# Designing a minibinder against an LpdD-like protein

The target is a bacterial LpdD-like chaperone-like domain-containing protein.

Target sequence: MKRFPIKISKGRFKIEGLVQEIGQDILVSIWGGTHPHIGAVGIAIPRPSLRNPKKWSATSSNFTFVGHKEDTLVKNISEKLAAQLKRNVVVTAGVHWDGMTSREIKTIRNLAQKISDQILKKILLPHR

Starting binder sequence: QLIDEEDVREHLRFFEHVFRPFFRSGGHRFRVSFSYSELDDDGDSGPPLTVEFDFDARKTSADEIFREIRRAVLRRVREENRRRQ

Backbone model:
């Protein structure tokens, strides 16, 4: 079983997490901001793309507590990881900073993309 | 190309296995979203098939919640498949 931390930041936004490989399944937990919590949980299962069978895509679902907006985050991370790794993925997220602007929300989404890339790199290419 | 209903059923069984413990009497209000996605570089391939729900676990049992999710998702999959044919 392989387990490793992840960290990423941009300005005042710091996101931390833990990645755990459990057999073929991947569990990712991420958190950040002023109040620790879990606002959403997402899952994704890989499958071949209907439009391009040479590529992979995913089917996903998420569960989000009312008042929390991490649904897009867990969806995007879980789908990307599942499709790229061809493994089942579970993602939990609790990220919140007070007073976020629309631009800052976009920044958080961009950080989520970078988190996915960091995870993929560590799993697929763990050492040089 | 048609959505494979068994892929959807497998996903929903996995979803239920993971999330059933969160749906207890006296629980929470929550949102559920299901997506059958086709990933690409920019997302211009058209929207995924998405079905969304709002539940109040204080008013609805776990069995009823999962039955409704399964029923609604499969109905939408079947409607989408008919449109594609």
């Amino acid at each position: 079983m392989k387990r490793f931390p992840i960290k990423i930041s941009k300005g005042r936004f710091k996101i931390e997490g833990l990645v755990q490989e459990i057999g073929q399944d991947i569990l990712v937990s991420i958190w950040g901001g002023t109040h620790p919590h879990i606002g959403a949980v997402g899952i994704a299962i890989p499958r071949p793309s209907l439009r391009n069978p040479k590529k992979w895509s995913a089917t996903s679902s998420n569960f989000t507590f009312v008042g929390h907006k991490e649904d897009t985050l867990v969806k995007n991370i879980s789908e990307k990881l599942a499709a790229q790794l061809k493994r089942n993925v579970v993602v939990t997220a609790g990220v919140h900073w007070d007073g976020m602007t629309s631009r800052e929300i976009k920044t958080i989404r961009n950080l989520a993309q970078k988190i996915s890339d960091q995870i993929l790199k560590k799993i697929l290419l763990p050492h040089r | 190309q048609l959505i494979d209903e068994e892929d959807v059923r497998e996903h929903l069984r996995f979803f239920e296995h993971v999330f059933r413990p969160f749906f207890r009497s006296g629980g929470h209000r929550f949102r559920v979203s299901f997506s059958y996605s086709e990933l690409d570089d920019d997302g211009d391939s058209g929207p995924p098939l998405t079905v969304e729900f709002d539940f109040d676990a204080r008013k609805t049992s776990a069995d009823e919640i999962f039955r409704e999710i399964r029923r609604a998702v499969l109905r939408r999959v079947r409607e989408e498949n008919r449109r594609r044919q």

All structures and outcomes described here are computed predictions about the binding interface, not measurements.

## 1. What does S33R do to the interface?

Binder S33, in the first strand, forms a backbone hydrogen bond with target N62. Replacing it with a long, positively charged arginine leaves predicted affinity about the same, so the starting sequence remains the working design.

R33 keeps the backbone bond and forms a salt bridge with target D71, but binder R31 loses its own bridge to that residue. One charge pair probably just replaces another.

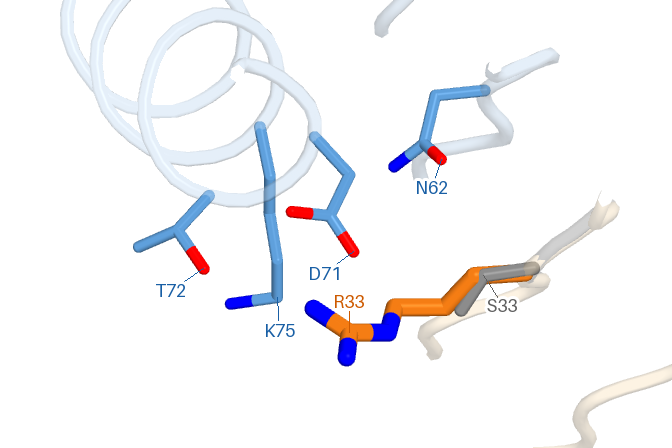
S33R beside target N62, D71, T72 and K75, with the old side chain in gray, the new one in orange and target residues in blue. Only one of the repeated predictions is pictured each time, with dashes for its possible hydrogen bonds; the discussion ignores those that don't recur across predictions.

## 2. What happens when S33G removes the side chain?

The same binder serine, paired with target N62, now becomes glycine. The substitution is predicted to be harmless, though it is not adopted.

G33 still makes the backbone bond. With serine, arginine and glycine faring alike, this position appears to contribute mainly through its main chain.

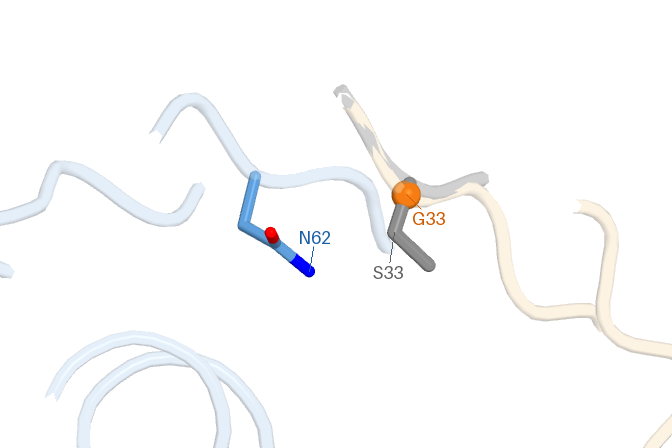
S33G next to target N62.

## 3. How does the first strand respond to Y36N?

Binder Y36 lies against target R47, L50 and T59 and hydrogen-bonds to R47. With the smaller asparagine, predicted affinity decreases, and tyrosine stays.

N36 touches T59 and bonds to R47 through its backbone, but no longer rests against R47 or L50. Next door, binder S37 loses its hydrogen bonds to target A58 and E79. The aromatic ring likely both covers target surface and steadies this stretch of strand.

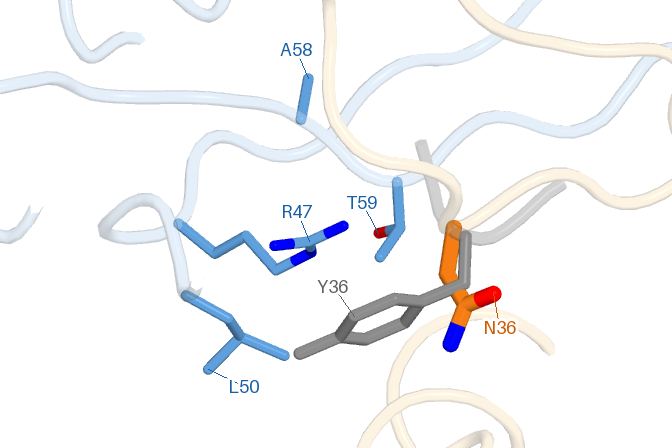
Y36N with target R47, L50, A58 and T59.

## 4. What follows when S37D adds a negative charge?

Binder S37 bonds through its backbone to target R47 and A58, and its hydroxyl bonds to target E79. Aspartate makes little difference to predicted affinity and is set aside.

D37 retains the backbone bonds and gains a salt bridge with target K75, while sitting against the negatively charged E79. The attraction and repulsion may roughly cancel.

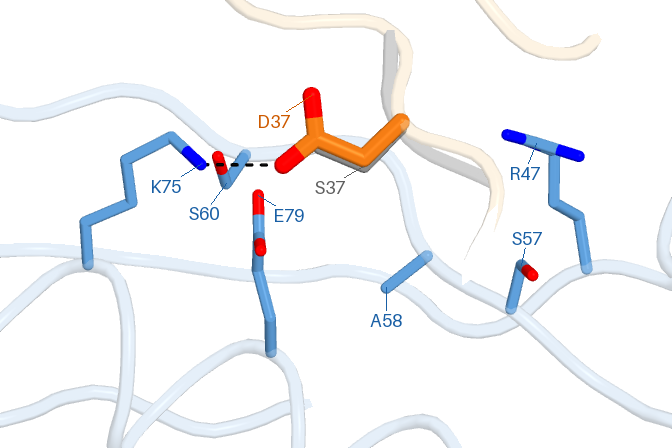
S37D among target R47, S57, A58, S60, K75 and E79.

## 5. Does the added hydroxyl of F30Y matter?

Binder F30, in the first strand, rests on target F63. Tyrosine is predicted to be harmless but no improvement, so the working design keeps phenylalanine.

Y30 reaches target F65 as well as F63. However, binder F22 and F23 lose contact with F63, and binder R31 loses its salt bridge to target D71. The local gain seems to be offset nearby.

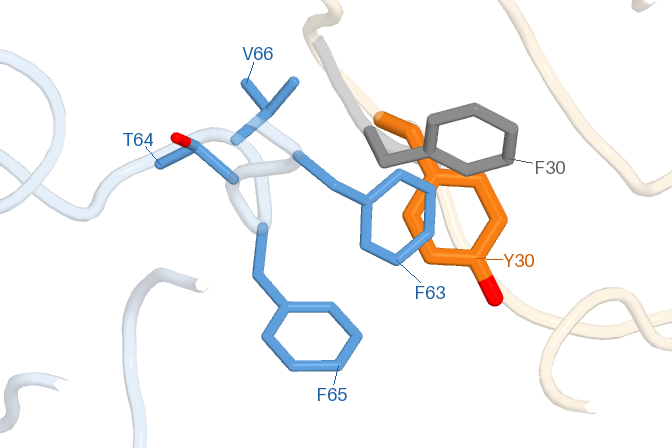
F30Y alongside target F63, T64, F65 and V66.

## 6. What does H28M change in a binder loop?

Binder H28 only grazes target F65. With methionine in its place, predicted affinity holds steady, and the substitution is not carried forward.

M28 settles against F65, as suits a flexible nonpolar side chain, and binder F14 picks up contact with target N88. These added contacts do not explain the lack of improvement.

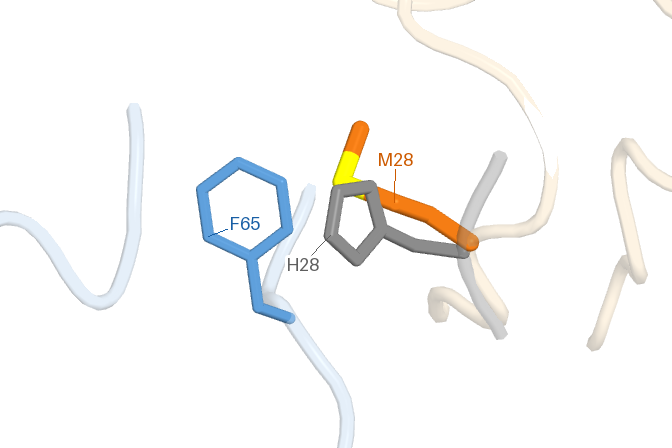
H28M near target F65.

## 7. How does E38L, trading charge for a nonpolar group, fare?

Binder E38, in the first strand, forms a salt bridge with target R47, hydrogen-bonds to target S49 and the L50 backbone, and leans on L50 and R51. Leucine is predicted to be harmful and is rejected.

L38 has no stable contact with the target. Binder Y36 and S37 also lose their hydrogen bonds to R47, although binder D7 gains a salt bridge to it. This part of the target apparently favors a carboxylate, which can accept hydrogen bonds and pair with arginine.

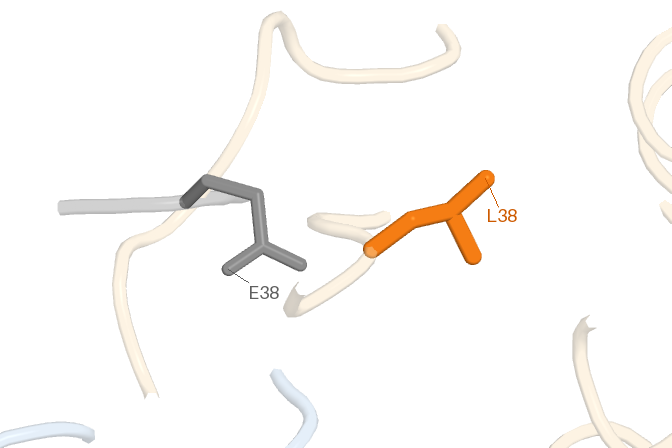
E38L with the old binder laid onto the new pose, and no target residue close enough to draw.

## 8. Does side-chain length matter in E38D?

Aspartate shortens binder E38 while preserving the charge it presents to target R47, S49, L50 and R51. Predicted affinity is essentially unchanged, and glutamate remains.

D38 still bonds to S49 and the L50 backbone. Its salt bridge moves from R47 to R51, with which it also makes hydrogen bonds. In this setting, the shorter acid seems to find a comparable arrangement.

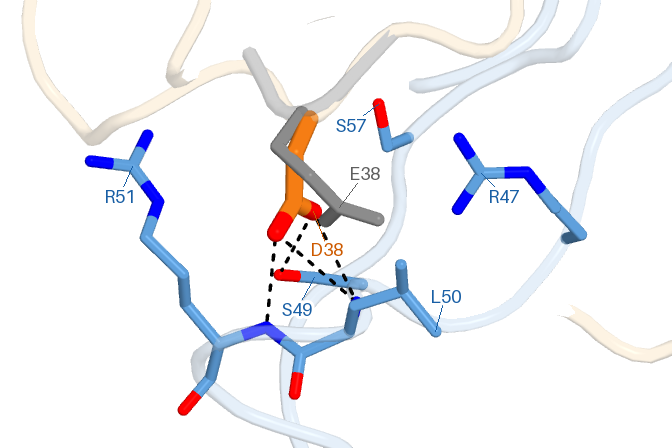
E38D with target R47, S49, L50, R51 and S57.

## 9. What comes of exchanging positive side chains with R31K?

Binder R31 pairs its backbone with target T64 and lies against it, bonds to the backbone of target H68, and forms a salt bridge with target D71. Lysine is predicted to be harmless, without earning a place in the working design.

K31 retains only the T64 contacts, while binder F14 gains contact with target N88. The links to H68 and D71 may be worth little, as is common for polar contacts that compete with water.

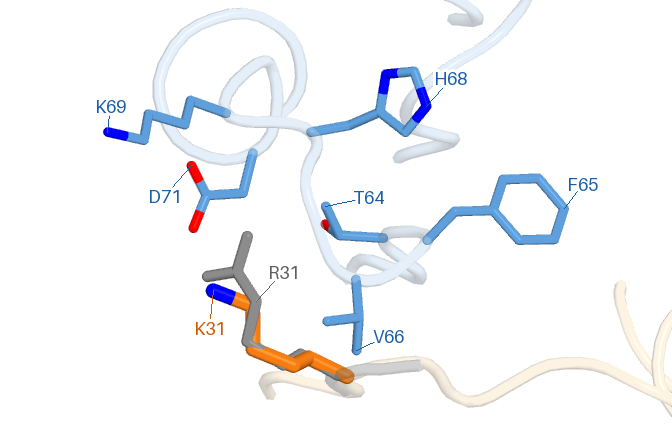
R31K beside target T64, F65, V66, H68, K69 and D71.

## 10. What follows when S37R adds a positive charge?

Binder S37, with its backbone bonds to target R47 and A58 and its hydroxyl bond to target E79, now becomes arginine. Predicted affinity decreases, so the substitution is dropped.

R37 forms a salt bridge with E79 but comes close to the positive target K75. Its backbone also loses the pairing with A58 and bonds to target S57 instead. Aspartate met mixed charges too, yet kept that pairing, so disturbed strand geometry may be the real cost.

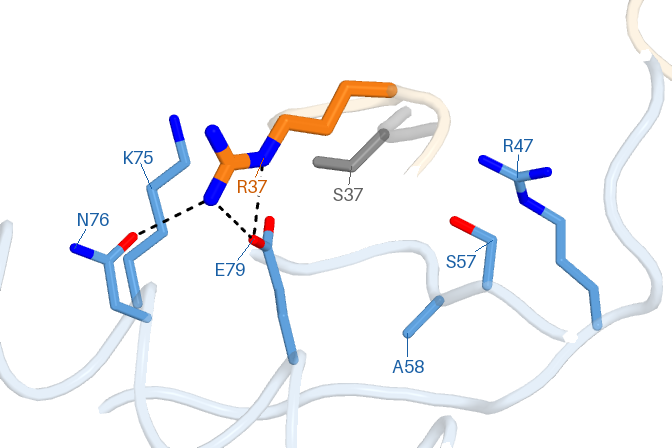
S37R among target R47, S57, A58, K75, N76 and E79.

## 11. How does the short, uncharged side chain of R31T fare?

Binder R31 reaches target T64, H68 and D71. Replacing it with threonine has little effect on predicted affinity, and the working design is unchanged.

T31 keeps just the backbone bond to T64. Together with the lysine result, this suggests that strand pairing matters more here than the side chain does.

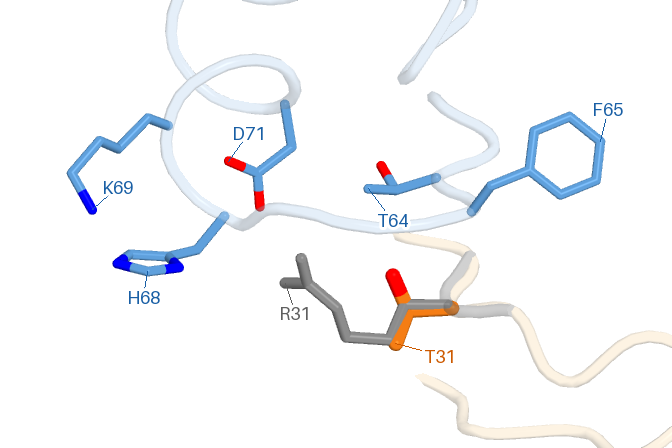
R31T near target T64, F65, H68, K69 and D71.

## 12. What does the branched side chain of S37V do?

Valine removes the hydroxyl that binder S37 offers to target E79, beside its backbone bonds to target R47 and A58. Predicted affinity increases, and S37V enters the working design.

V37 preserves those backbone bonds and nestles against E79. Elsewhere, binder H11 gains a hydrogen bond to target T59, and binder F14 touches target N88, though both contacts also appear in rounds without a gain. Valine favors strand conformations, so it may steady the pairing without placing a charge between target K75 and E79.

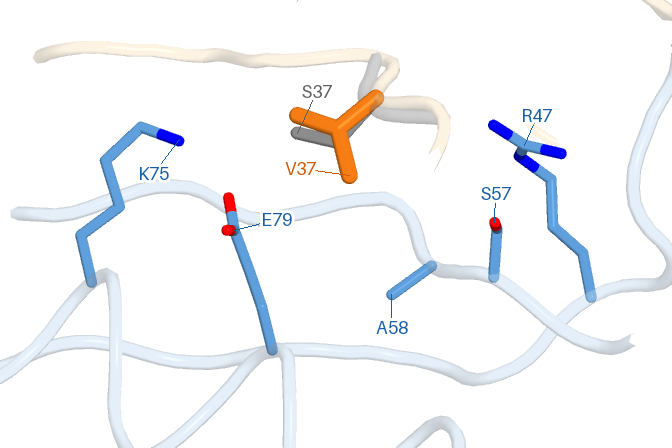
S37V with target R47, S57, A58, K75 and E79.

## 13. How does E38D behave next to the new valine?

Binder E38 now forms a salt bridge with target R47 and both touches and hydrogen-bonds to target S49 and L50. This time aspartate is predicted to be harmful, and glutamate is retained.

D38 keeps the bridge and remains well connected to the target loop. However, the links from binder H11 to target T59 and from binder F14 to target N88 disappear. Reaching R47 with a shorter side chain may shift the binder. A substitution tolerated in one sequence need not be tolerated once its neighbor changes.

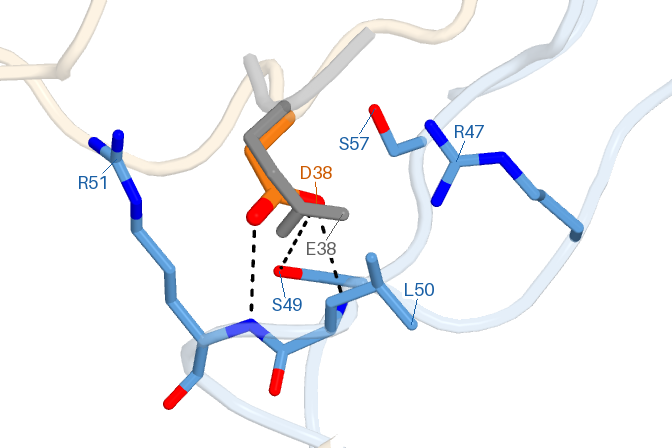
E38D beside target R47, S49, L50, R51 and S57.

## 14. What does the polar ring of F14H do in the helix?

Binder F14, in the first helix, covers target I43, I45, N88 and V90. Predicted affinity decreases with histidine, so phenylalanine stays.

H14 touches only I45. The patch is mostly hydrophobic, and a smaller, more polar ring probably buries it less effectively.

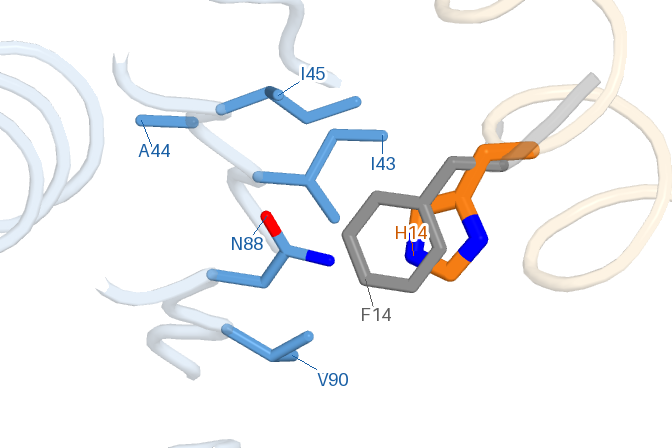
F14H with target I43, A44, I45, N88 and V90.

## 15. What does the longer reach of S35Q bring?

Binder S35, in the first strand, pairs its backbone with target S60. Glutamine is predicted to be harmful and is not kept.

Q35 maintains the pairing, adds a side-chain hydrogen bond to S60 and touches target K75. The contacts alone do not account for the decline.

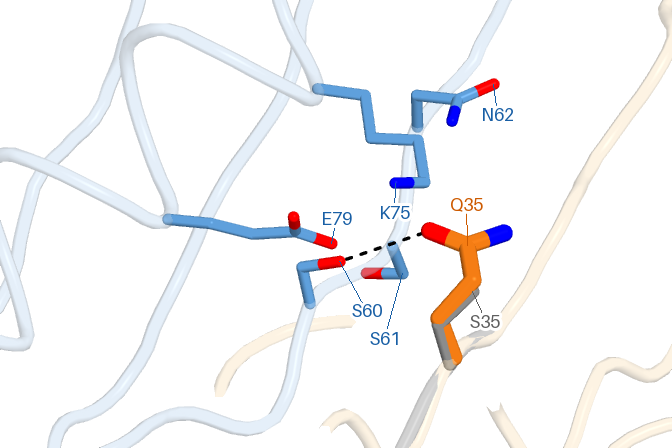
S35Q alongside target S60, S61, N62, K75 and E79.

## 16. How does the first helix respond to D7H?

Binder D7 makes only glancing contact with target R47. Histidine is predicted to be helpful, and the working design becomes D7H+S37V.

H7 fits against target I45, R47 and T59 and hydrogen-bonds to T59. Binder V18 also reaches target I43, while binder H11 loses its bond to the backbone of target S61. A ring that can both cover surface and hydrogen-bond likely suits this partly polar site.

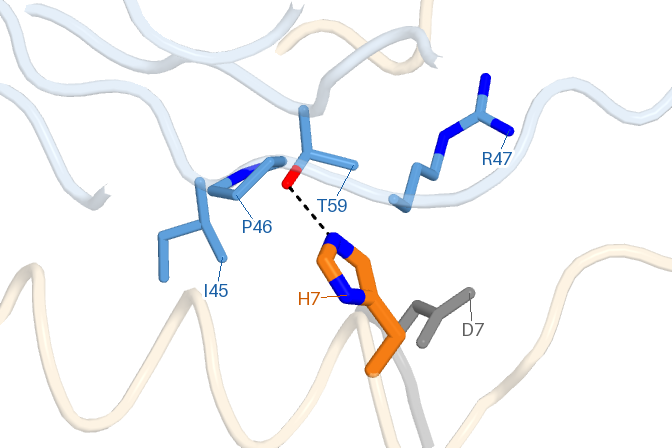
D7H near target I45, P46, R47 and T59.

## 17. What happens one helical turn along, with H11T?

Binder H11 sits against target I43, I45, T59, S60 and S61, with hydrogen bonds to T59 and S61. With threonine, predicted affinity decreases sharply, and the substitution is discarded.

The prediction no longer places the binder reliably, so no new contacts can be described. Histidine probably acts as an anchor, spanning nonpolar side chains and hydroxyl groups that threonine is too short to reach together.

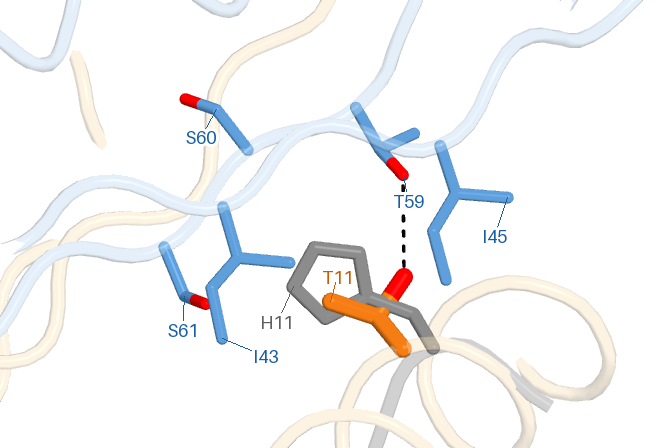
H11T with target I43, I45, T59, S60 and S61.

## 18. What comes of replacing a ring with F22M?

Binder F22, at the end of the first helix, rests against target F63. Methionine leaves predicted affinity about where it was and is not adopted.

M22 contacts target V41 instead, and binder F23 loses touch with F63. This part of the hydrophobic surface seems to accept more than one arrangement of nonpolar side chains.

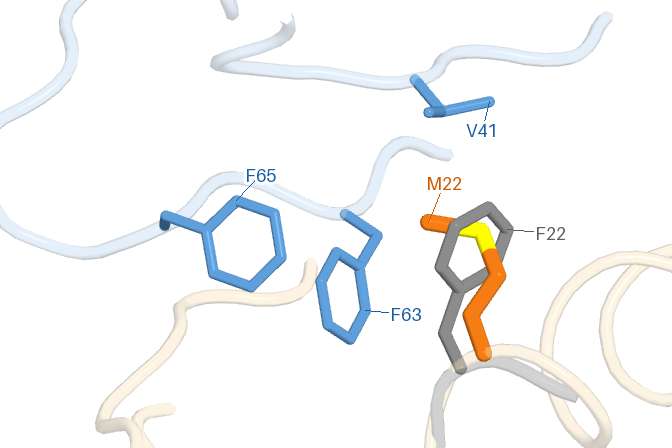
F22M beside target V41, F63 and F65.

## 19. How does the same exchange fare in F15M?

Binder F15, in the middle of that helix, lies against target I43 and S61. Predicted affinity increases with methionine, and F15M joins the working design.

M15 touches the same residues. Binder F19 gains contact with target S61 and N62, while binder F34 loses contact with S61. The flexible methionine may give the nearby F19 ring room to settle onto the target.

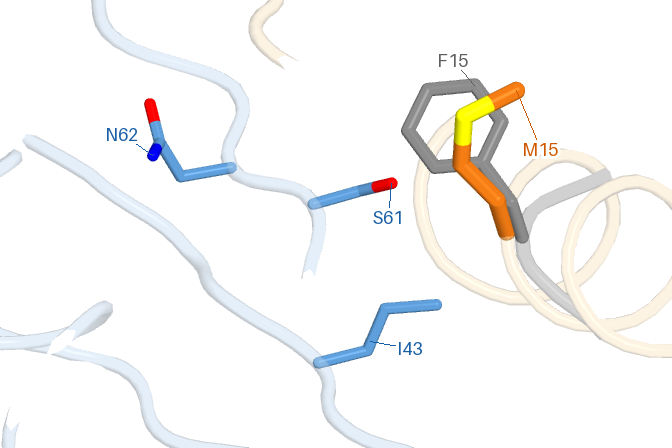
F15M with target I43, S61 and N62.

## The resulting design

The best design is D7H+F15M+S37V. Its modelled interface is confident, and its predicted affinity is far higher than that of the starting binder.

Final sequence: QLIDEEHVREHLRFMEHVFRPFFRSGGHRFRVSFSYVELDDDGDSGPPLTVEFDFDARKTSADEIFREIRRAVLRRVREENRRRQ

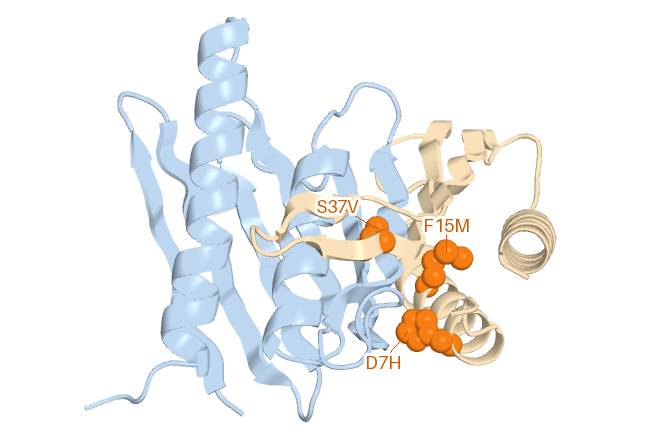
The whole final complex, with the target in pale blue, the binder in pale orange and the side chains of D7H+F15M+S37V as orange spheres.

## What this target wants from a binder

The predictions favor a binder that pairs a strand with the target's strand around A58 to T64 and lays a helix over the adjacent hydrophobic surface.

On the binder helix, they favor histidines at 7 and 11, which combine close contact with hydrogen bonds around target T59. Replacing H11 with threonine causes the largest predicted loss. Further along, nonpolar side chains cover target V41, I43, I45, F63 and V90. Phenylalanine is preferred to histidine at binder position 14, methionine is preferred to phenylalanine at 15, and either of those two serves at 22. Binder F19 makes broad contact but is untested.

On the binder strand, positions 31 and 33 appear to work through the backbone and tolerate the substitutions tried. The predictions are more selective from 35 to 38. They favor serine over glutamine at 35, an aromatic tyrosine over asparagine at 36, and a compact, uncharged valine at 37, where arginine is best avoided. At 38 they favor an acid facing target R47 and the loop after it, with glutamate more dependable than aspartate and leucine disfavored.

New salt bridges alone bring no predicted gain in these rounds. The favored substitutions instead seem to improve the fit while leaving the strand pairing intact.